# Nanobody designs against a putative addiction module antidote protein

Target, a bacterial putative addiction module antidote protein: MPTISHDESMAQVFREDPAYALDLLNSILEDGEPAELLIALRQMTKAFGGVQAVAESSGLNATQLYRTLSADGNPALSTLTAILKTMGLRLAVTPVKAA

Starting nanobody, numbered sequentially along its chain: QVQLVESGGGLVQAGGSLRLSCAVSGRTFSFWLMGWFRQAPGKEREFVATISWRGTYTLYADSVKGRFTISRDTAKNMVFLQMNSLKIEDTALYYCAVKKPVTDRPLTSVEGYDYWGQGTQVTVSS

Backbone model:
């Protein structure tokens, strides 16, 4: 059975509201857990396409790509950047402000 | 500290309407989804409807599509279920629930939702 069927409902949410997807991703990067980031990236990859291109650049098929984006996964940096690129995004750094 | 409190249930004749409300308190649930489930006697709790944080996406069980409308007021931390054309088969205890957006669990399953209310009874008579 494919494990990605549970992701489709959240992918539909993201397709209907891409600004929500971006805001959620940044919220996770700010103060979320690493496992949350991986699950969010998997669902957003399904939502916005580019699965084949990301899989090819990573040396994986679609099933393997989705598995590496599990809560226990450890994707390569190139996989992360490829996913962000399909969403029209890039990594950037900003200073952390003191409390 | 987290509380979900449903209201608006009651006895109504078939063909009638009810509007359920759910107030959520105790913490901020930014980005979370809200939903309604129901449980008829002798049956498992089943999905009714869910709505995304900004209200841009809704999903309904096939059995209620076209008759029920979910809405929310995110500023007030409230979710609503307008139930029209009620049938005897809609008789159930109706629960509201909130779901963390980033999980491996689907929108339509009980285990996908993290906090639950105690429920409000809807009874549809002939």
């Amino acid at each position: 059975m494919p494990t990605i069927s549970h992701d489709e409902s959240m992918a539909q949410v993201f397709r209907e509201d891409p600004a929500y997807a971006l805001d959620l991703l940044n919220s996770i990067l700010e103060d979320g857990e690493p496992a949350e980031l991986l699950i969010a990236l998997r669902q957003m990859t399904k939502a916005f396409g580019g699965v084949q291109a990301v899989a090819e650049s990573s040396g994986l098929n679609a099933t393997q790509l989705y598995r590496t984006l599990s809560a226990d996964g450890n994707p390569a940096l190139s996989t992360l950047t490829a996913i962000l690129k399909t969403m029209g995004l890039r990594l950037a750094v900003t200073p952390v402000k003191a409390a | 500290q987290v509380q979900l409190v449903e209201s608006g249930g009651g006895l109504v004749q078939a063909g009638g309407s009810l509007r359920l409300s759910c107030a959520v308190s105790g913490r901020t649930f930014s980005f979370w989804l809200m939903g309604w489930f129901r449980q008829a006697p002798g049956k498992e709790r089943e999905f009714v409807a869910t709505i995304s944080w900004r209200g841009t996406y809704t999903l309904y069980a096939d059995s209620v599509k076209g008759r029920f409308t979910i809405s929310r007021d995110t500023a007030k931390n409230m979710v609503f279920l307008q139930m029209n054309s009620l049938k005897i088969e809609d008789t159930a205890l109706y629960y509201c629930a909130v779901k963390k957006p980033v999980t491996d669990r689907p929108l339509t399953s009980v285990e996908g939702y993290d906090y639950w209310g105690q429920g409000t009874q809807v009874t549809v008579s002939s």

All structures and binding effects described here were computed, not measured.

## L107A

L107A was predicted to weaken binding greatly. The binder's Leu107, in CDR3, had rested against target Ser9 and Met10, whereas alanine kept no steady contact, probably because a methyl group was too short to reach them. The starting sequence remained the running best.

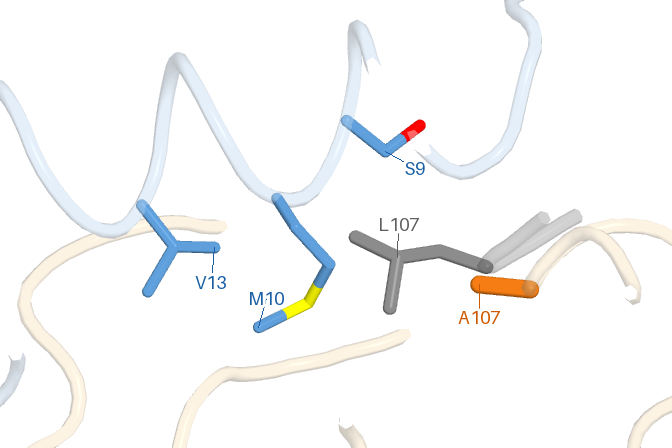
L107A near target Ser9, Met10 and Val13, with the old side chain gray, the new one orange and target residues blue. Each close-up shows one of several predicted models, with close polar atoms joined by dashes; a bond that most other predictions lack is treated as absent in the text.

## T103N

With T103N, the modelled interaction got stronger, and this design became the running best. The CDR3 position itself lost its backbone hydrogen bond to target Gln43, and binder Lys100 lost its salt bridge to Glu36. However, binder Tyr57 and Leu107 gained hydrogen bonds to the target backbone at Asp7 and Glu8, respectively. Since Asn103 made no steady contact, the benefit was probably indirect.

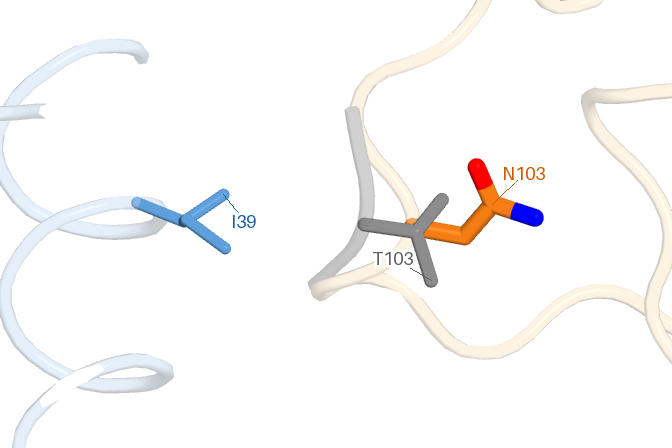
T103N beside target Ile39.

## L33R/P101V/P106M/L107P

The predicted effect of L33R/P101V/P106M/L107P was strongly negative, and no reliable complex emerged. Arginine put a charge where CDR1 had touched the target's nonpolar Met10, while proline at binder position 107 removed a backbone NH from a residue that had hydrogen-bonded to target Glu8. Either could have hurt, as could replacing the CDR3 prolines.

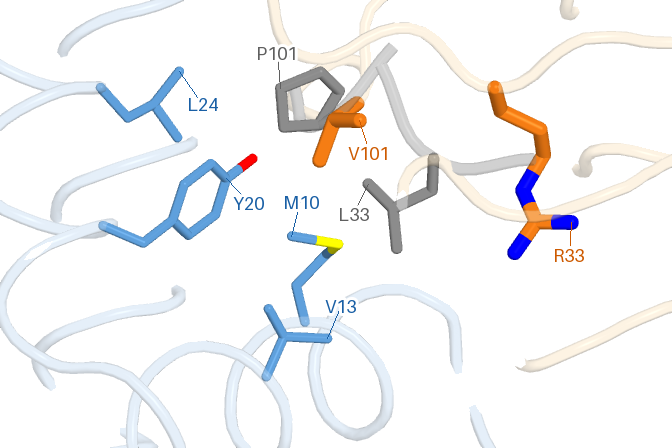
P101V and L33R with target Met10, Val13, Tyr20 and Leu24.

## L33F

L33F ranked lower than the running best. The larger CDR1 side chain kept target Met10 and also reached Val13, but binder Phe31 lost Leu24, and binder Tyr57 lost Glu16 and traded its Asp7 hydrogen bond for one to Gln12. Accommodating the ring may have displaced its neighbors, so the mutation was set aside.

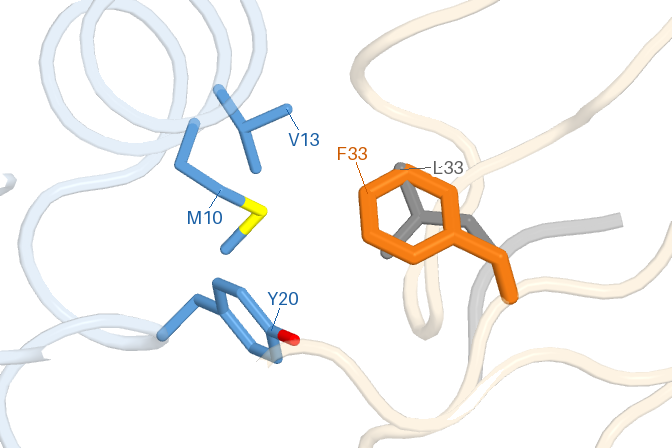
L33F near target Met10, Val13 and Tyr20.

## F31R/R54L/Y57L/V102W

F31R/R54L/Y57L/V102W was expected to be a much weaker binder and could not be placed with confidence. It removed the binder's Phe31 ring from target Tyr20, Asp23, Leu24 and Ser27, along with the Arg54 charge that had paired with Asp17 and Asp23. Disturbing this patch was a plausible cause, though all three CDRs had changed.

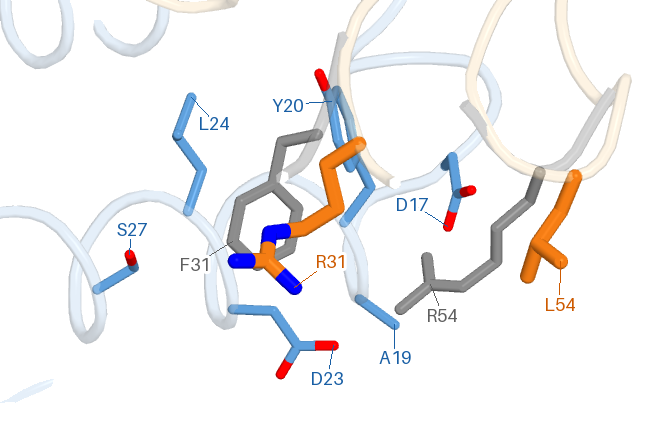
F31R and R54L laid onto the earlier design's pose, with target Asp17, Tyr20, Asp23, Leu24 and Ser27.

## W53Y

The modelled interaction got weaker with W53Y, which was not kept here. Both CDR2 rings lay against target Tyr20. Elsewhere, binder Pro101 gained a backbone hydrogen bond to Gln43, but binder Thr56, Tyr57 and Leu107 lost theirs to Asp17, Asp7 and Glu8. The smaller ring may have altered how the nanobody sat.

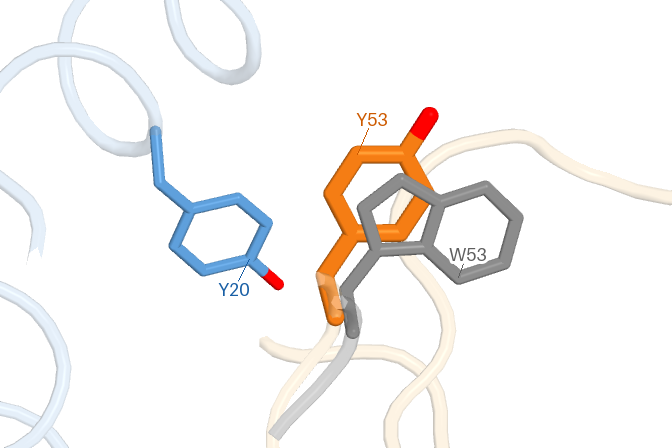
W53Y beside target Tyr20.

## L33F/M34S/T56S

L33F/M34S/T56S ranked far lower. Binder Phe33 again reached target Met10 and Val13, and Ser56 preserved the hydrogen bond to Asp17, but binder Trp53 came away from Tyr20. Position 34 had no steady target contact before or after. Because it usually points into a nanobody's core, serine there may have undermined CDR1, although that mutation was not tested alone.

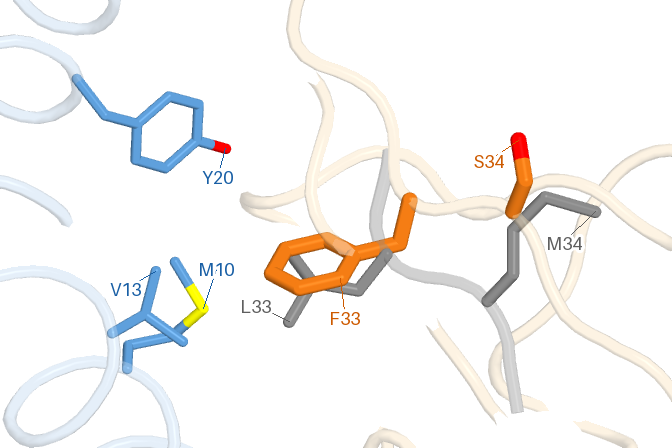
L33F and M34S with target Met10, Val13 and Tyr20.

## W53V/R54W/T56Y/T108K

W53V/R54W/T56Y/T108K was predicted to weaken binding sharply and gave no dependable binding arrangement. CDR2 gave up its ring against target Tyr20 and received bulky aromatics where arginine and threonine had engaged Asp17, a likely mismatch for an acidic patch. Binder Thr108, which had hydrogen-bonded to target Glu8, was replaced too.

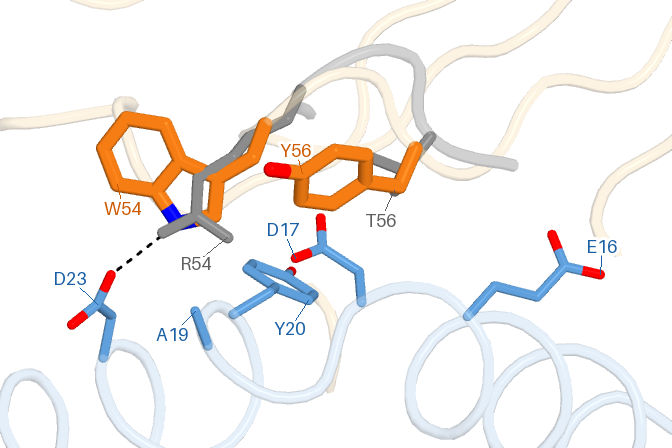
R54W and T56Y near target Glu16, Asp17, Tyr20 and Asp23.

## S30K/R54S/R105E

For S30K/R54S/R105E, the predicted effect was strongly negative. Binder Ser54 hydrogen-bonded to target Asp17 but could not reproduce arginine's salt bridges or its packing against Tyr20. Binder Lys30 made no steady contact, Glu105 only grazed His6, and Asp104 lost Ile39. The missing salt bridges may have contributed, but the combination did not isolate them, and the T103N design stayed the running best.

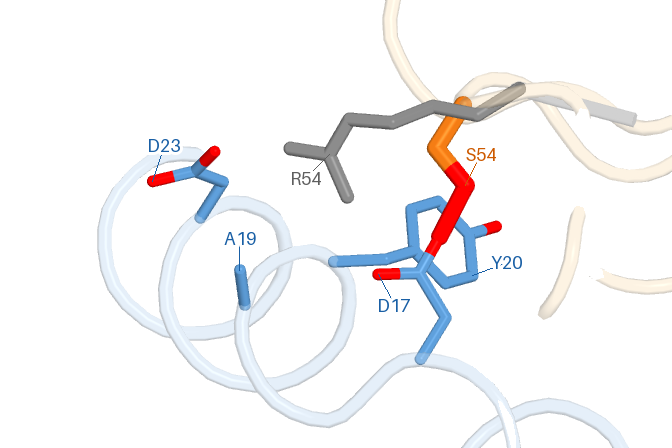
R54S with target Asp17, Ala19, Tyr20 and Asp23.

## T56K/P101V/L107Y/T108Y

T56K/P101V/L107Y/T108Y ranked far lower, with its placement on the target left uncertain. The binder's Thr56 and Thr108 had hydrogen-bonded to target Asp17 and Glu8, and Pro101 had nestled against Met10 and Leu24. Losing proline's rigidity while adding bulky tyrosines may have reshaped CDR3.

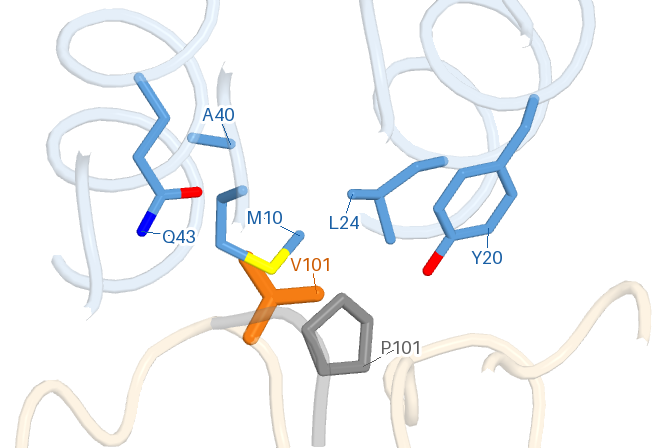
P101V among target Met10, Tyr20, Leu24, Ala40 and Gln43.

## L33F/Y57W/N103T/R105E

L33F/Y57W/N103T/R105E was predicted to strengthen binding and became the running best, undoing the earlier mutation at position 103. In CDR2, Trp57 spread over target Ser9, Gln12 and Val13 and hydrogen-bonded to Gln12, while binder Phe33 covered Met10 and Val13. In CDR3, Thr103 and Glu105 formed backbone hydrogen bonds to target His6, and Val102 gained Leu24, Ile39 and Ala40.

Broader nonpolar coverage plausibly outweighed losses such as binder Thr56's hydrogen bond to Asp17. No single mutation could take the credit, and L33F had ranked lower alone, so its value seemed to depend on its surroundings.

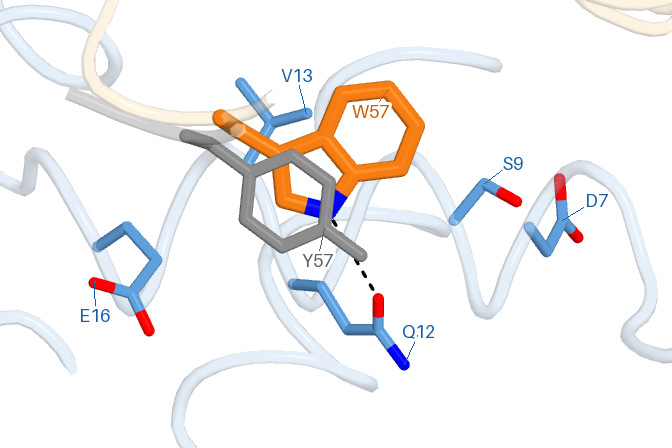
Y57W with target Asp7, Ser9, Gln12, Val13 and Glu16.

## W53Y/R54S/T108D

W53Y/R54S/T108D left predicted binding about the same and was not adopted. Binder Tyr53 stayed on target Tyr20, Ser54 offered a hydrogen bond to Asp17 in place of the salt bridges, and Asp108 merely brushed Pro2. The arginine at position 54 was therefore dispensable in this combination, perhaps because the rest of the interface now held better.

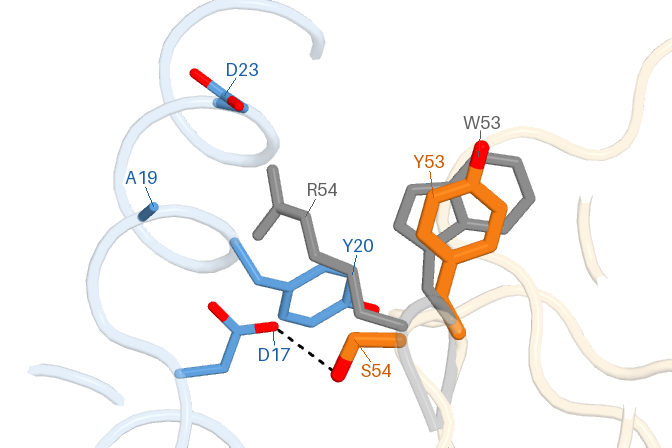
R54S and W53Y near target Asp17, Ala19, Tyr20 and Asp23.

## D104P/P106M/L107G

D104P/P106M/L107G was expected to bind much more weakly, and no convincing complex was found. Replacing binder Asp104 removed an awkward approach to the target's like-charged Asp7, but also the charge that paired with Arg42. Glycine left no side chain where binder Leu107 had met His6, and relocating a proline may have distorted CDR3.

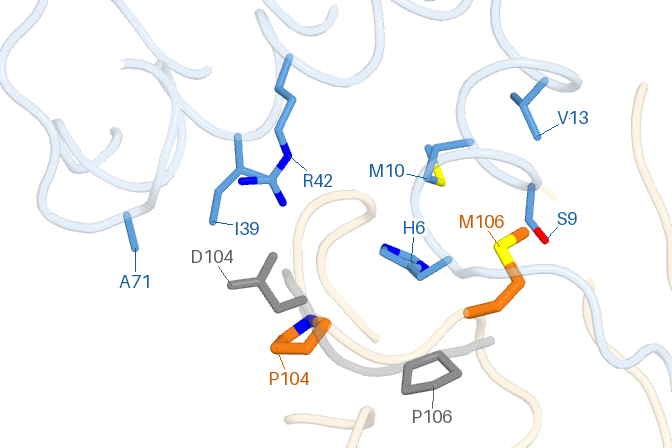
P106M and D104P with target His6, Ser9, Met10, Ile39 and Arg42.

## T28S/W53Y/K99R

The predicted effect of T28S/W53Y/K99R was positive, making this the running best. The mutated binder positions behaved much as before: Ser28 had no steady contact, Tyr53 lay against target Tyr20, and Arg99 only skimmed His6. Binder Leu107 gained packing against Met10, which may have helped. The contacts did not show which mutation mattered, or why W53Y fitted here after ranking lower alone.

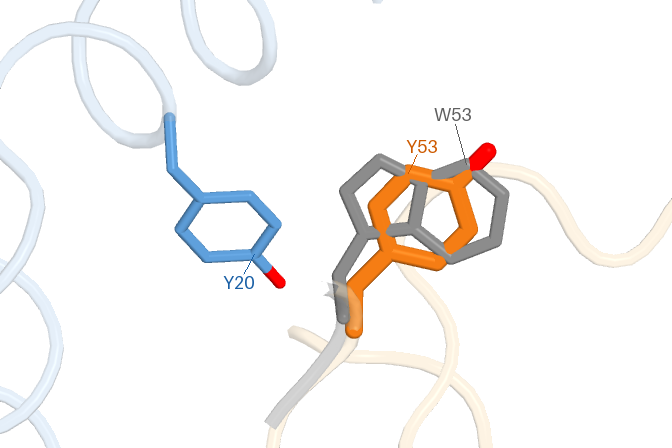
W53Y against target Tyr20.

## F31Y/F33W/Y53F/W57E

The modelled interaction got much weaker with F31Y/F33W/Y53F/W57E. Binder Tyr31 retained phenylalanine's contacts, but Trp33 lost target Met10 while hydrogen-bonding to Tyr20, and Phe53 hardly reached Tyr20. Binder Glu57 gave up Ser9 and Gln12 and brought a negative charge close to target Glu16. Repulsion and reduced packing were both plausible causes.

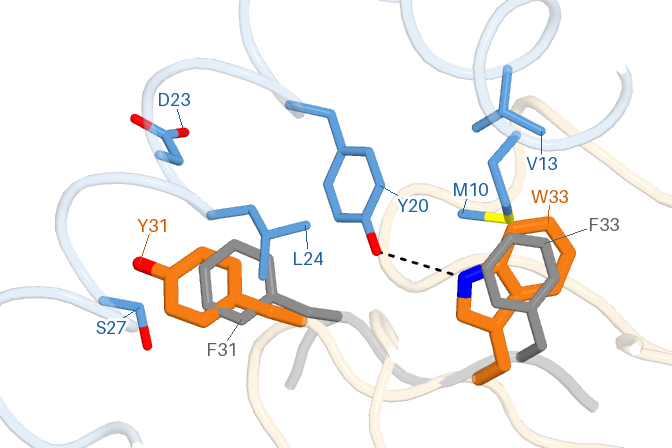
F31Y and F33W with target Met10, Val13, Tyr20, Leu24 and Ser27.

## R99L/P101E/P106V/L107P

R99L/P101E/P106V/L107P ranked far lower and had no well-defined position on the target. Glutamate introduced a charge where binder Pro101 had met the target's hydrophobic Leu24, and proline replaced the leucine lying against His6 and Met10. These mutations probably upset both the shape and the chemistry of CDR3.

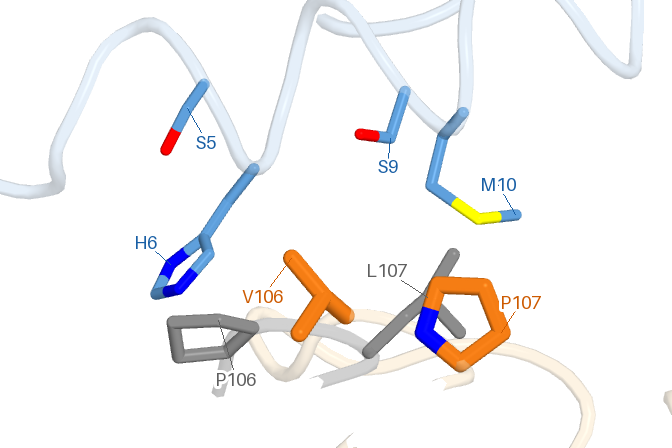
L107P and P106V near target Ser5, His6, Ser9 and Met10.

## R54P/D104V/E105T/L107Y

R54P/D104V/E105T/L107Y was predicted to weaken binding greatly, and the complex could not be modelled reliably. It removed the binder charges facing target Asp17 and Asp23 on one side and Arg42 on the other. Proline may also have strained CDR2, and tyrosine may have crowded the spot beside target His6 and Met10.

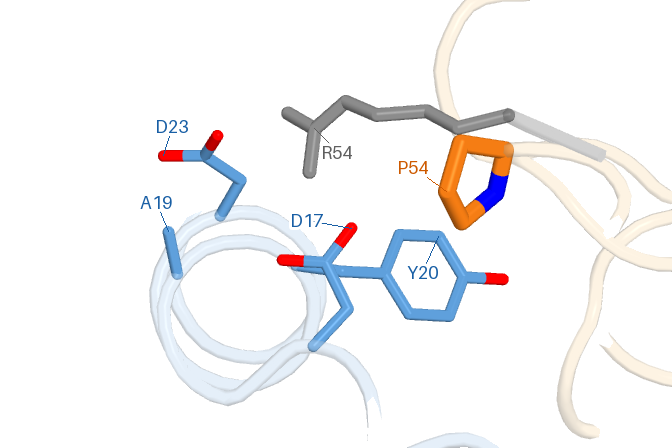
R54P with target Asp17, Ala19, Tyr20 and Asp23.

## F31D/S52R/R54K/K100T

F31D/S52R/R54K/K100T was expected to be a far weaker binder, again without a trustworthy complex. Aspartate at binder position 31 replaced a well-packed ring with a negative charge, where the ring had touched target Leu24 and the acidic Asp23. Arginine also added bulk where binder Ser52 had only brushed Val13. Either mismatch could have contributed.

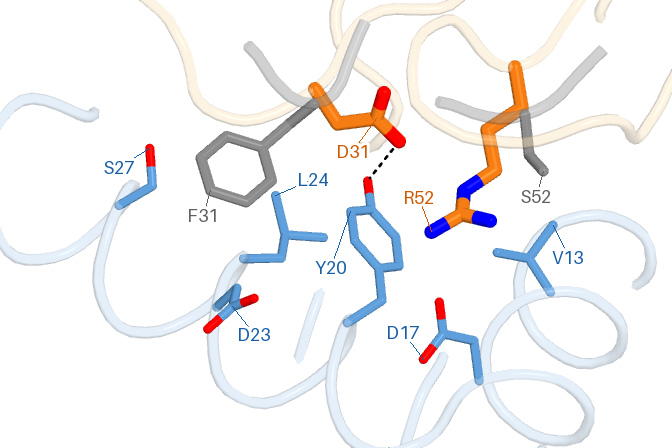
F31D and S52R near target Val13, Asp17, Tyr20, Asp23 and Leu24.

## F31H/T56S/P101Y

F31H/T56S/P101Y ranked far lower despite forming new contacts. Binder Tyr101 reached target Met10, Leu24, Glu36 and Ala40 and hydrogen-bonded to Gln43, while Ser56 bonded to Asp17. However, binder His31, though touching Leu24 and hydrogen-bonding to Ser27, lost Tyr20 and Asp23, and binder Asp104 lost Ile39. The additions apparently could not offset the lost packing or a change in loop shape.

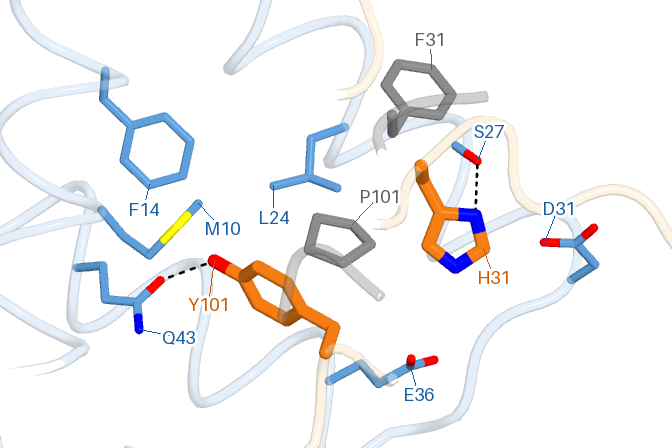
F31H and P101Y with target Met10, Leu24, Ser27, Glu36 and Gln43.

## The overall best

The best design came from T28S/W53Y/K99R and carried T28S/L33F/W53Y/Y57W/K99R/R105E relative to the start. It was expected to be a much stronger binder than the starting nanobody, and its interface was modelled with confidence.

Final sequence: QVQLVESGGGLVQAGGSLRLSCAVSGRSFSFWFMGWFRQAPGKEREFVATISYRGTWTLYADSVKGRFTISRDTAKNMVFLQMNSLKIEDTALYYCAVRKPVTDEPLTSVEGYDYWGQGTQVTVSS

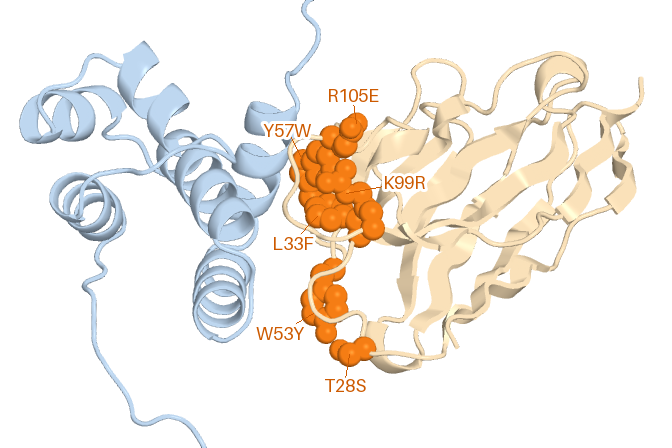
The whole final complex, with the target pale blue, the binder pale orange and side chains that differ from the start shown as orange spheres.

## What this target wants from a binder

The predictions favored aromatic coverage of the target's helical surface: binder Phe31 across Tyr20, Asp23, Leu24 and Ser27, Phe33 on Met10 and Val13, Tyr53 on Tyr20, and Trp57 along Ser9, Gln12 and Val13. Phe33 and Tyr53 were favored only in combination with other mutations.

In CDR3, they favored nonpolar side chains, with Pro101 on target Leu24, Val102 among Leu24, Ile39 and Ala40, and Leu107 against His6 and Met10. The backbone at binder positions 103 and 105 also hydrogen-bonded to His6. Complementary charges completed the interface, with binder Asp104 facing Arg42 and Arg54 facing Asp17 and Asp23, although serine at 54 was tolerated in one setting.

The clearest thing to avoid was shortening binder Leu107, whose replacement with alanine alone caused a large predicted loss. Evidence from combined mutations also argued against charged or polar replacements for Phe31, a charge at position 33, an acid at position 57 near target Glu16, and removing or relocating the CDR3 prolines.